Researcher: The target is a BlaI/MecI/CopY family transcriptional regulator from Calditrichota.

Target sequence: MKHKQVLGEVELEILNIVWEKGEASVQDVVDDILRNRKTAYTSVLTMMRNLHKKGYLSYRQEGRTYIYSAAIEPDEIKHSLLKNTLEKVFKGSSVELVQHLFQSEDLSREEIAEIKKLIKEL

Starting antibody Fv: VH: EVQLVESGGGLVQPGRSLRLSCAASGFTFSSKDMHWVRQAPGKGLEWVSGINWNGNNAGYADSVKGRFTISRDNAKNSLYLQMNSLRAEDTALYYCAKFTSKALARGHYFDVWGQGTMVTVSS VL: DIQMTQSPSSVSASVGDRVTITCRATQGFDFGLAWYQQKPGKAPKLLIYAVDNLQSGVPSRFSGSGSGTDFTLTISSLQPEDFATYYCQQSPAFPLTFGGGTKVEIK

Structure prediction before any mutation:
Amino acid sequence: MKHKQVLGEVELEILNIVWEKGEASVQDVVDDILRNRKTAYTSVLTMMRNLHKKGYLSYRQEGRTYIYSAAIEPDEIKHSLLKNTLEKVFKGSSVELVQHLFQSEDLSREEIAEIKKLIKEL
Amino acid sequence: EVQLVESGGGLVQPGRSLRLSCAASGFTFSSKDMHWVRQAPGKGLEWVSGINWNGNNAGYADSVKGRFTISRDNAKNSLYLQMNSLRAEDTALYYCAKFTSKALARGHYFDVWGQGTMVTVSS
Amino acid sequence: DIQMTQSPSSVSASVGDRVTITCRATQGFDFGLAWYQQKPGKAPKLLIYAVDNLQSGVPSRFSGSGSGTDFTLTISSLQPEDFATYYCQQSPAFPLTFGGGTKVEIK
């Protein structure tokens, strides 16, 4: 079964917490989120179960507690997000996506040179 | 070409230690989860241990917990298995295996394996 | 832990035969089932991942199916190079576990 779902902001937040910790129970994630904002245990539980169903989390059991770990690396999330954006926003036009990137004022001369080098290696 | 080359196996007495190494090449080692899988002579495959790409999470089969330690050195593209308090039942060919991380895949499965290094634990 | 029971333990077959190998899990899962081929003296080779996805370079005579606790590897027309031992492996849950293997032999 193929991975075609877009991650919401909170789902990505949870994945980042799990990546940073290495593994985490639902309570571990709740405790981390509570440092910055209110959340409910049941909301985090539901989201982590959904992340598991989507294939982003694997688990092990310690007694009755599920301990989650990431089933996907950060680089794969980057690729998934780019692919979705390309398909949905740029209608599959890689050239248009790249054109918009170069139109950004955030690229330095050094970054442009590095991109040119990368393209030549293709 | 993706390559994994194991080393460090040998004949040891029960209760002794060995350290296995796996040298990786042909891929970005620091972005991939890595695992050890073993196969006793004439037997099936058994997962031993795994470690995630940045080394901050490791898991172990119950049969080796407390005795084996997986580690990685991303600067050297190397995976290690420290095996302490070895027992006869640890006798096996030990494979280094690469987790496949394509965005379309779900689960932990292994697309590249080394040839293995043999560990024999015998008095 | 999820245990995987593979059957049959061996099968004797002729070139051209349809071969079916099954794995049964002690707990149901929806993804993360892989199949490997291993020839004598060689490392395992990934054939199928995520139940039914064919790994690049694997011939189309191999296919996977299943859901819940029951999974199947099928070789639609056995070839001489297919004589090997086959293993299933689950991966939603740690520890990762393999089936006991199925040896496919020439008749």
């Amino acid at each position: 079964m193929k991975h075609k779902q877009v991650l919401g902001e909170v789902e990505l937040e949870i994945l980042n917490i799990v990546w940073e910790k290495g593994e985490a129970s639902v309570q571990d994630v709740v405790d981390d989120i509570l440092r910055n904002r209110k959340t409910a245990y049941t909301s985090v539980l539901t989201m982590m179960r959904n992340l598991h169903k989507k294939g982003y989390l694997s688990y092990r059991q310690e007694g009755r507690t599920y301990i989650y770990s990431a089933a996907i690396e950060p680089d794969e999330i980057k690729h998934s997000l780019l692919k979705n954006t390309l398909e949905k926003v740029f209608k599959g036009s890689s050239v248009e996506l790249v054109q918009h990137l170069f139109q950004s004022e955030d690229l330095s001369r050094e970054e442009i040179a590095e991109i040119k080098k990368l393209i030549k290696e293709l | 070409e993706v390559q994994l080359v194991e080393s460090g196996g040998g004949l040891v007495q029960p209760g002794r230690s060995l350290r296995l190494s796996c040298a990786a090449s042909g891929f970005t080692f620091s972005s991939k989860d890595m695992h050890w899988v073993r196969q006793a002579p004439g037997k099936g495959l058994e997962w031993v241990s795994g470690i995630n790409w940045n080394g901050n999470n490791a898991g172990y089969a119950d049969s080796v917990k407390g005795r084996f330690t997986i580690s990685r050195d991303n600067a050297k593209n190397s995976l290690y298995l420290q095996m302490n308090s070895l027992r006869a039942e640890d006798t096996a060919l030990y494979y280094c295996a690469k987790f496949t991380s394509k965005a379309l895949a779900r689960g932990h499965y292994f697309d590249v394996w080394g040839q293995g290094t043999m560990v024999t634990v015998s008095s | 832990d999820i245990q995987m029971t593979q059957s049959p333990s061996s099968v004797s077959a002729s070139v051209g035969d349809r071969v079916t190998i099954t794995c049964r899990a002690t707990q149901g899962f929806d993804f993360g089932l892989a199949w490997y081929q291993q020839k004598p003296g060689k490392a395992p080779k990934l054939l199928i991942y995520a139940v039914d996805n064919l790994q690049s370079g694997v011939p189309s005579r191999f296919s996977g199916s299943g859901s819940g606790t029951d999974f199947t590897l099928t070789i639609s027309s056995l070839q001489p190079e297919d004589f090997a031992t086959y293993y299933c492996q689950q991966s939603p849950a740690f520890p990762l576990t393999f089936g006991g293997g199925t040896k496919v032999e020439i008749k």

Modeller: Every structure and effect on binding here is a computed prediction, not a measurement.

Researcher: Numbering each chain sequentially, what does heavy-chain N56H do?

Modeller: The modelled interaction gets much weaker. Asn56, in CDR-H2, hydrogen-bonds to the backbone of target Trp19 and Glu20. With histidine, the complex has no reliable pose, possibly because the ring cannot reproduce those bonds.

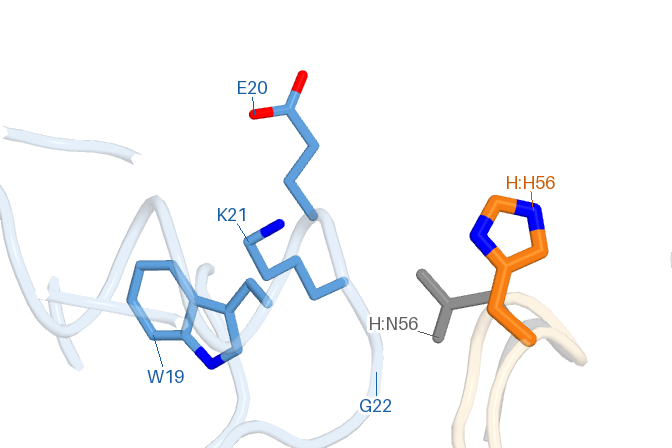
Heavy-chain N56H overlaid on the earlier pose, with the old side chain gray, the new one orange, and target Trp19 and Glu20 blue. Dashes in these pictures mark polar contacts in a single prediction; the text goes by what most predictions agree on, which may be fewer bonds.

Researcher: What about heavy-chain N56K?

Modeller: It comes out behind in the prediction, again without a dependable pose. Lysine can donate hydrogen bonds, but probably lacks the short amide's fit to this backbone.

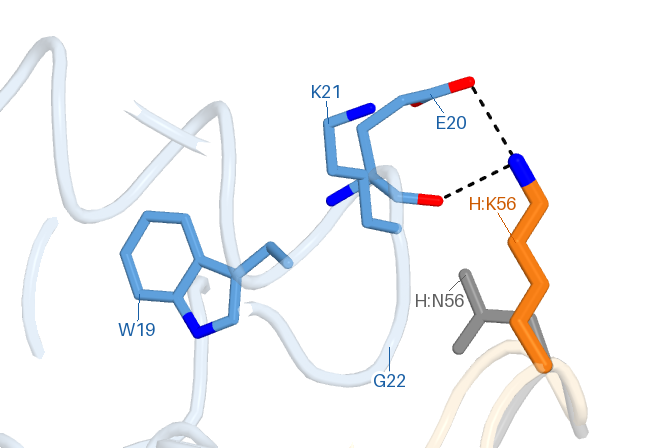
Heavy-chain N56K beside target Trp19, Glu20 and Gly22.

Researcher: And light-chain P92Y?

Modeller: Computed binding goes down sharply. Pro92, in CDR-L3, makes a backbone-to-backbone hydrogen bond with target Tyr59, and the mutant cannot be placed with confidence. Proline's rigidity may hold the loop in shape against this target strand.

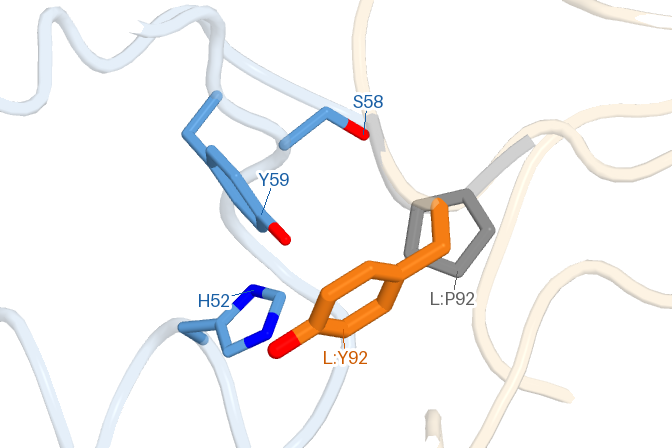
Light-chain P92Y overlaid on the earlier pose near target His52, Ser58 and Tyr59.

Researcher: How does heavy-chain N54K fare?

Modeller: The modelled interface improves, making this mutant the baseline. Asn54 in CDR-H2 only grazes target Trp19, whereas lysine forms a salt bridge with target Glu20, a likely source of the gain. In CDR-H3, Ala103 and His108 gain contacts with target Tyr56 and Gly55 respectively, while Ser101 loses its hydrogen bond to target Glu73.

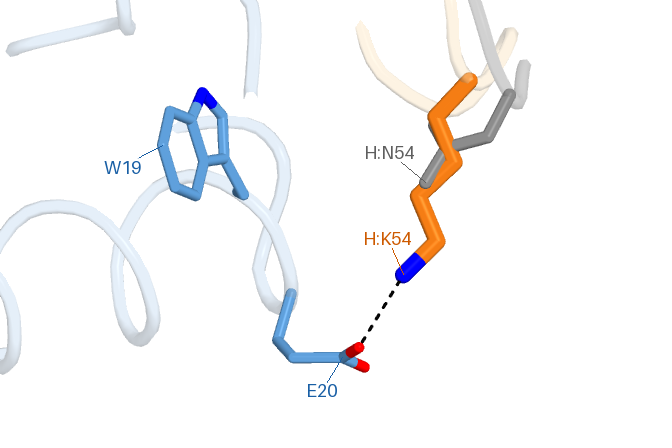
Heavy-chain N54K with target Trp19 and Glu20.

Researcher: What happens on adding heavy-chain D33N?

Modeller: Computed binding goes up, so it joins N54K in the baseline. Asp33 in CDR-H1 only brushes target Ala70, and asparagine lightly touches both that residue and target Glu73. Those contacts explain little, but the aspartate lies near Glu73 in the starting design, so removing its charge may ease repulsion.

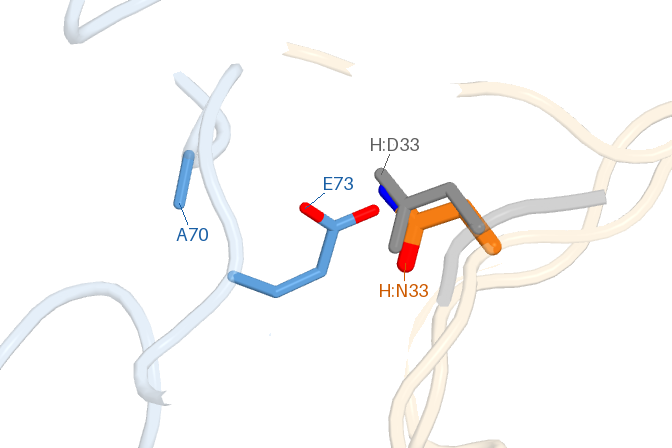
Heavy-chain D33N near target Ala70 and Glu73.

Researcher: What does light-chain F94L do?

Modeller: It is strongly disfavored by the calculation. Leucine keeps this CDR-L3 position's backbone bond to target Tyr59 but loses the ring's packing against target Ser58. Heavy-chain Asn57 also stops packing against target Glu23. The backbone bond alone seems insufficient.

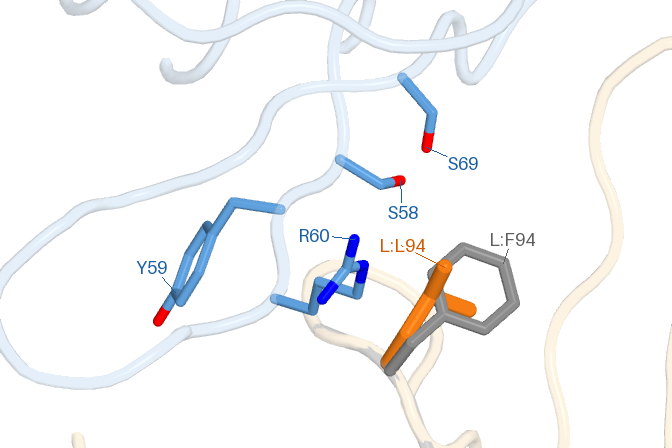
Light-chain F94L beside target Ser58, Tyr59 and Arg60.

Researcher: And the same substitution in CDR-L1, light-chain F31L?

Modeller: The modelled interface deteriorates severely. Phe31 rests against target His52 and Gly55, while the leucine mutant has no trustworthy placement. A flat ring may cover the surface around a glycine better than a branched side chain does.

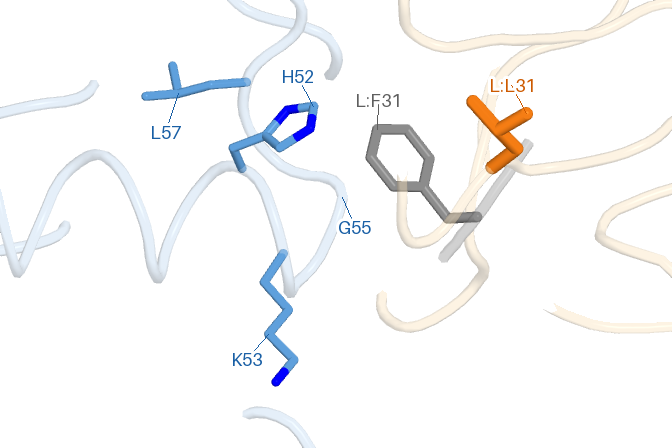
Light-chain F31L overlaid on the earlier pose near target His52 and Gly55.

Researcher: How about light-chain F94Y?

Modeller: Computed binding is essentially unchanged, and the baseline keeps phenylalanine. Tyrosine preserves both the packing against target Ser58 and the backbone bond to target Tyr59. Taken with the leucine result, this suggests that the aromatic ring matters and the hydroxyl adds little.

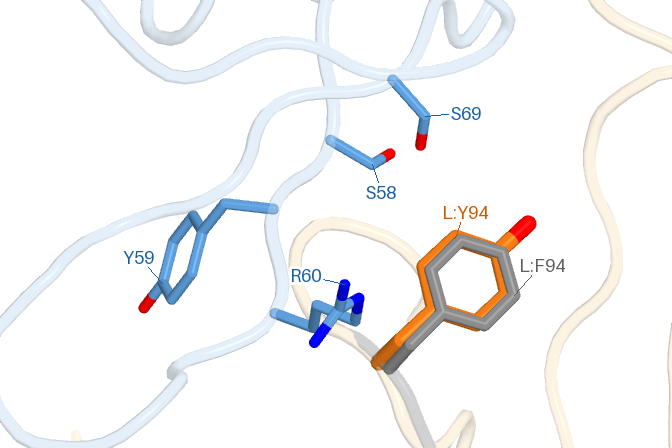
Light-chain F94Y beside target Ser58, Tyr59 and Arg60.

Researcher: What comes of heavy-chain W53I?

Modeller: It comes out about level in the prediction and is not kept. Trp53 in CDR-H2 lies against target Glu73 and Pro74, and isoleucine retains only Pro74. Heavy-chain Asn56 and Ser101 lose contacts too, but heavy-chain Lys32 gains a salt bridge to target Glu76, and heavy-chain Asn33 and Arg106 gain hydrogen bonds. These shifts may cancel out.

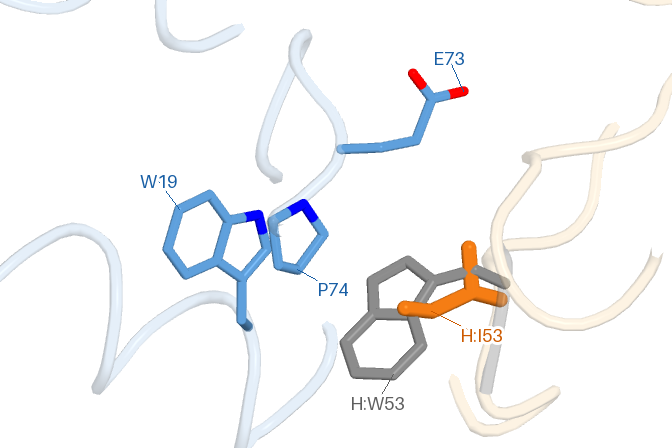
Heavy-chain W53I with target Trp19, Glu73 and Pro74.

Researcher: In CDR-H3, what does heavy-chain L104N do?

Modeller: The modelled interaction gets far weaker. Leu104 packs against target Gln5, near the N-terminus, and with asparagine the binding arrangement becomes uncertain. A smaller, polar side chain may be unable to supply that packing.

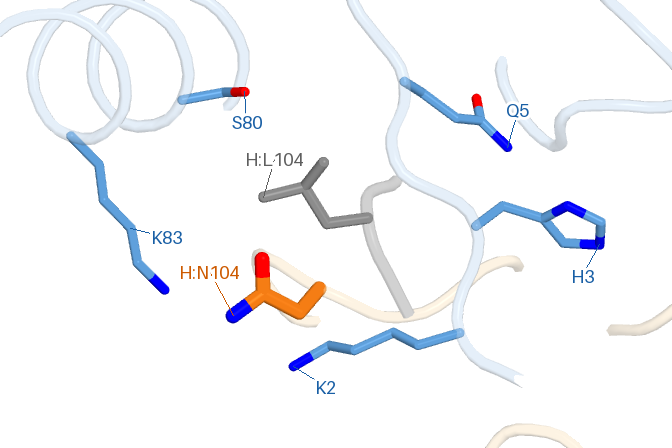
Heavy-chain L104N overlaid on the earlier pose near target Lys2, Gln5 and Lys83.

Researcher: And heavy-chain L104R?

Modeller: This mutant falls far behind in the prediction, also with no reliable pose. Neither a short polar residue nor a long charged one replaces leucine against target Gln5, which suggests a need for nonpolar bulk.

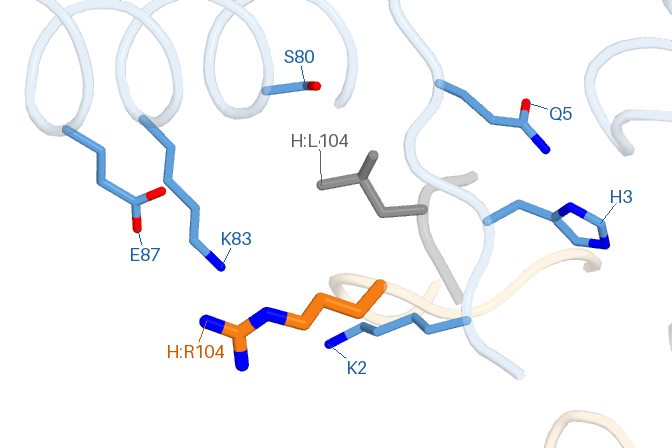
Heavy-chain L104R overlaid on the earlier pose near target Gln5, Lys83 and Glu87.

Researcher: What is the effect of heavy-chain F99K?

Modeller: It is favored by the calculation and enters the baseline alongside N54K and D33N. Phe99 in CDR-H3 hardly reaches target Glu73, whereas lysine packs against it and forms a salt bridge with target Glu76. A long, positive side chain plausibly suits this acidic patch. Heavy-chain Asn33 gains a backbone hydrogen bond to Glu73, and heavy-chain Arg106 gains contacts with target Lys54 and Gly55, although heavy-chain Ser101 and Ala103 give up contacts.

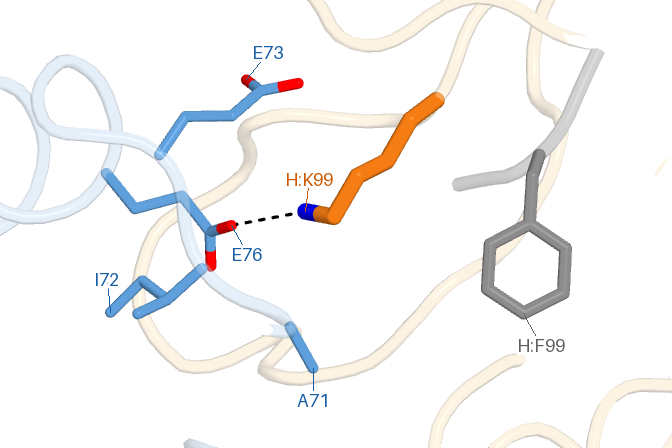
Heavy-chain F99K with target Glu73 and Glu76.

Researcher: How does heavy-chain N56Y compare with that baseline?

Modeller: Computed binding goes down. Tyrosine trades the hydrogen bonds to the backbone of target Trp19 and Glu20 for packing against target Gly22, a contact that heavy-chain Asn57 loses. A new backbone bond from heavy-chain Ser101 to target His79 apparently does not compensate. Like histidine and lysine, tyrosine seems a poor substitute for the compact amide.

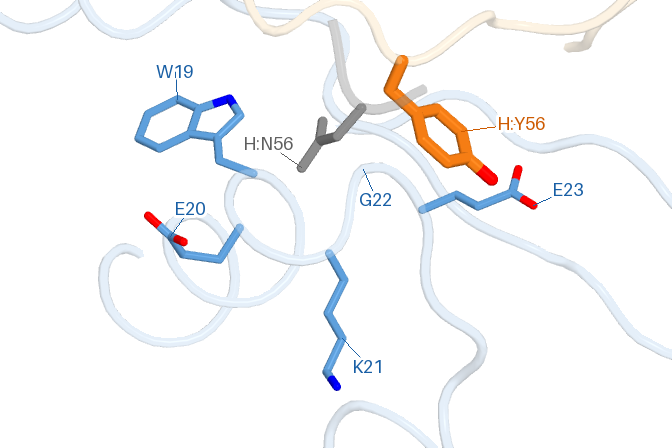
Heavy-chain N56Y beside target Trp19, Glu20 and Gly22.

Researcher: What about heavy-chain R106F?

Modeller: The modelled interface deteriorates. Arg106 in CDR-H3 lies against target Gln5, Gly55, Tyr56 and Ile72, and hydrogen-bonds to the backbone of target Lys54. Phenylalanine keeps only the Gly55 and Tyr56 packing. Backbone bonds from heavy-chain Gly107 to target Ala71 and from light-chain Pro92 to target His52 also disappear.

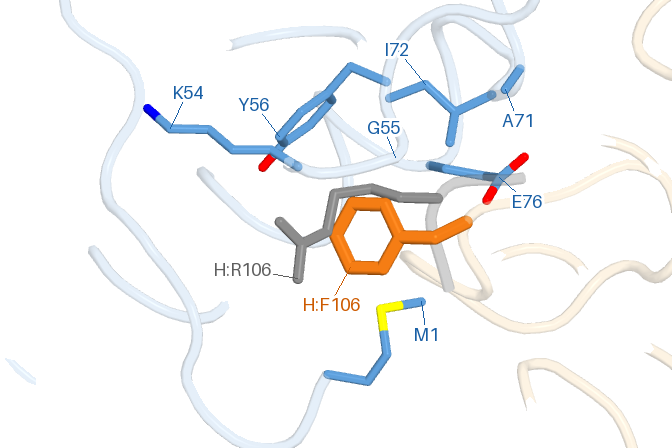
Heavy-chain R106F with target Lys54, Gly55, Tyr56 and Ile72.

Researcher: And heavy-chain S101G?

Modeller: The modelled interaction holds about steady, so serine stays. In this baseline, Ser101 in CDR-H3 has no consistent target contact, and glycine only skims target Glu73 and Glu76. There appears to be little to lose.

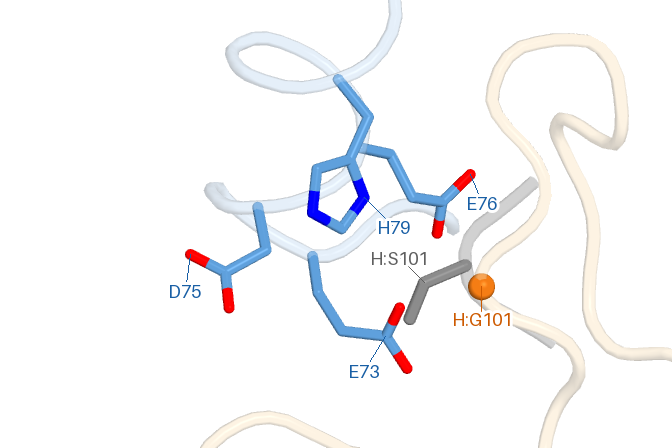
Heavy-chain S101G near target Glu73 and Glu76.

Researcher: What does heavy-chain R106L do?

Modeller: It is disfavored by the calculation. Leucine retains packing against target Gly55, Tyr56 and Ile72, but loses target Gln5 and the bond to the target Lys54 backbone. Light-chain Pro92 again loses its bond to target His52, while heavy-chain Lys32 gains a salt bridge to target Glu76. Both hydrophobic replacements suggest that arginine's reach and polar tip matter.

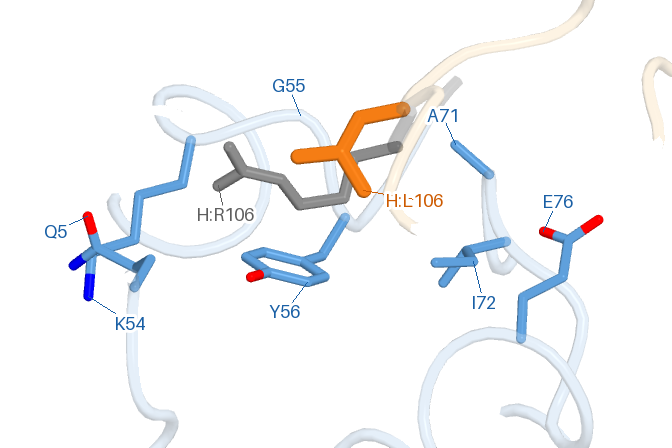
Heavy-chain R106L with target Gln5, Lys54, Gly55, Tyr56 and Ile72.

Researcher: Which design is best overall?

Modeller: The one carrying heavy-chain D33N, N54K and F99K. It comes out far ahead of the start in the prediction, with a confidently modelled interface.

Its sequence: VH: EVQLVESGGGLVQPGRSLRLSCAASGFTFSSKNMHWVRQAPGKGLEWVSGINWKGNNAGYADSVKGRFTISRDNAKNSLYLQMNSLRAEDTALYYCAKKTSKALARGHYFDVWGQGTMVTVSS VL: DIQMTQSPSSVSASVGDRVTITCRATQGFDFGLAWYQQKPGKAPKLLIYAVDNLQSGVPSRFSGSGSGTDFTLTISSLQPEDFATYYCQQSPAFPLTFGGGTKVEIK

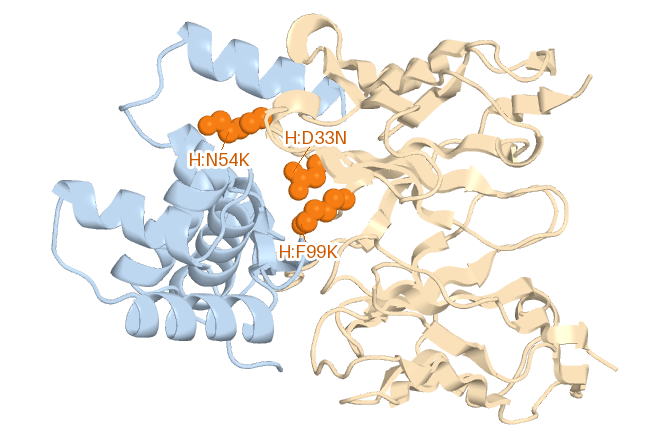
The final complex, with the target pale blue, the binder pale orange, and heavy-chain D33N, N54K and F99K as orange spheres.

Researcher: So what does this target want from a binder?

Modeller: The predictions favor positive or neutral side chains facing its acidic residues: heavy-chain Lys99 and Asn33 by target Glu73 and Glu76. Heavy-chain Lys54 is favored too, though its salt bridge to target Glu20 is not among the final contacts.

For the target's exposed backbone, they favor specific hydrogen-bond partners: a short amide at heavy-chain 56, arginine at heavy-chain 106, and the backbone of light-chain Pro92 and Phe94 against target Tyr59. For packing, they favor phenylalanine at light-chain 31, phenylalanine or tyrosine at light-chain 94, and leucine at heavy-chain 104. Heavy-chain 53 tolerates isoleucine, and heavy-chain 101 tolerates glycine.

The calculations argue against leucine in place of those light-chain rings, tyrosine at light-chain 92, larger residues at heavy-chain 56, polar ones at heavy-chain 104 and purely hydrophobic ones at heavy-chain 106.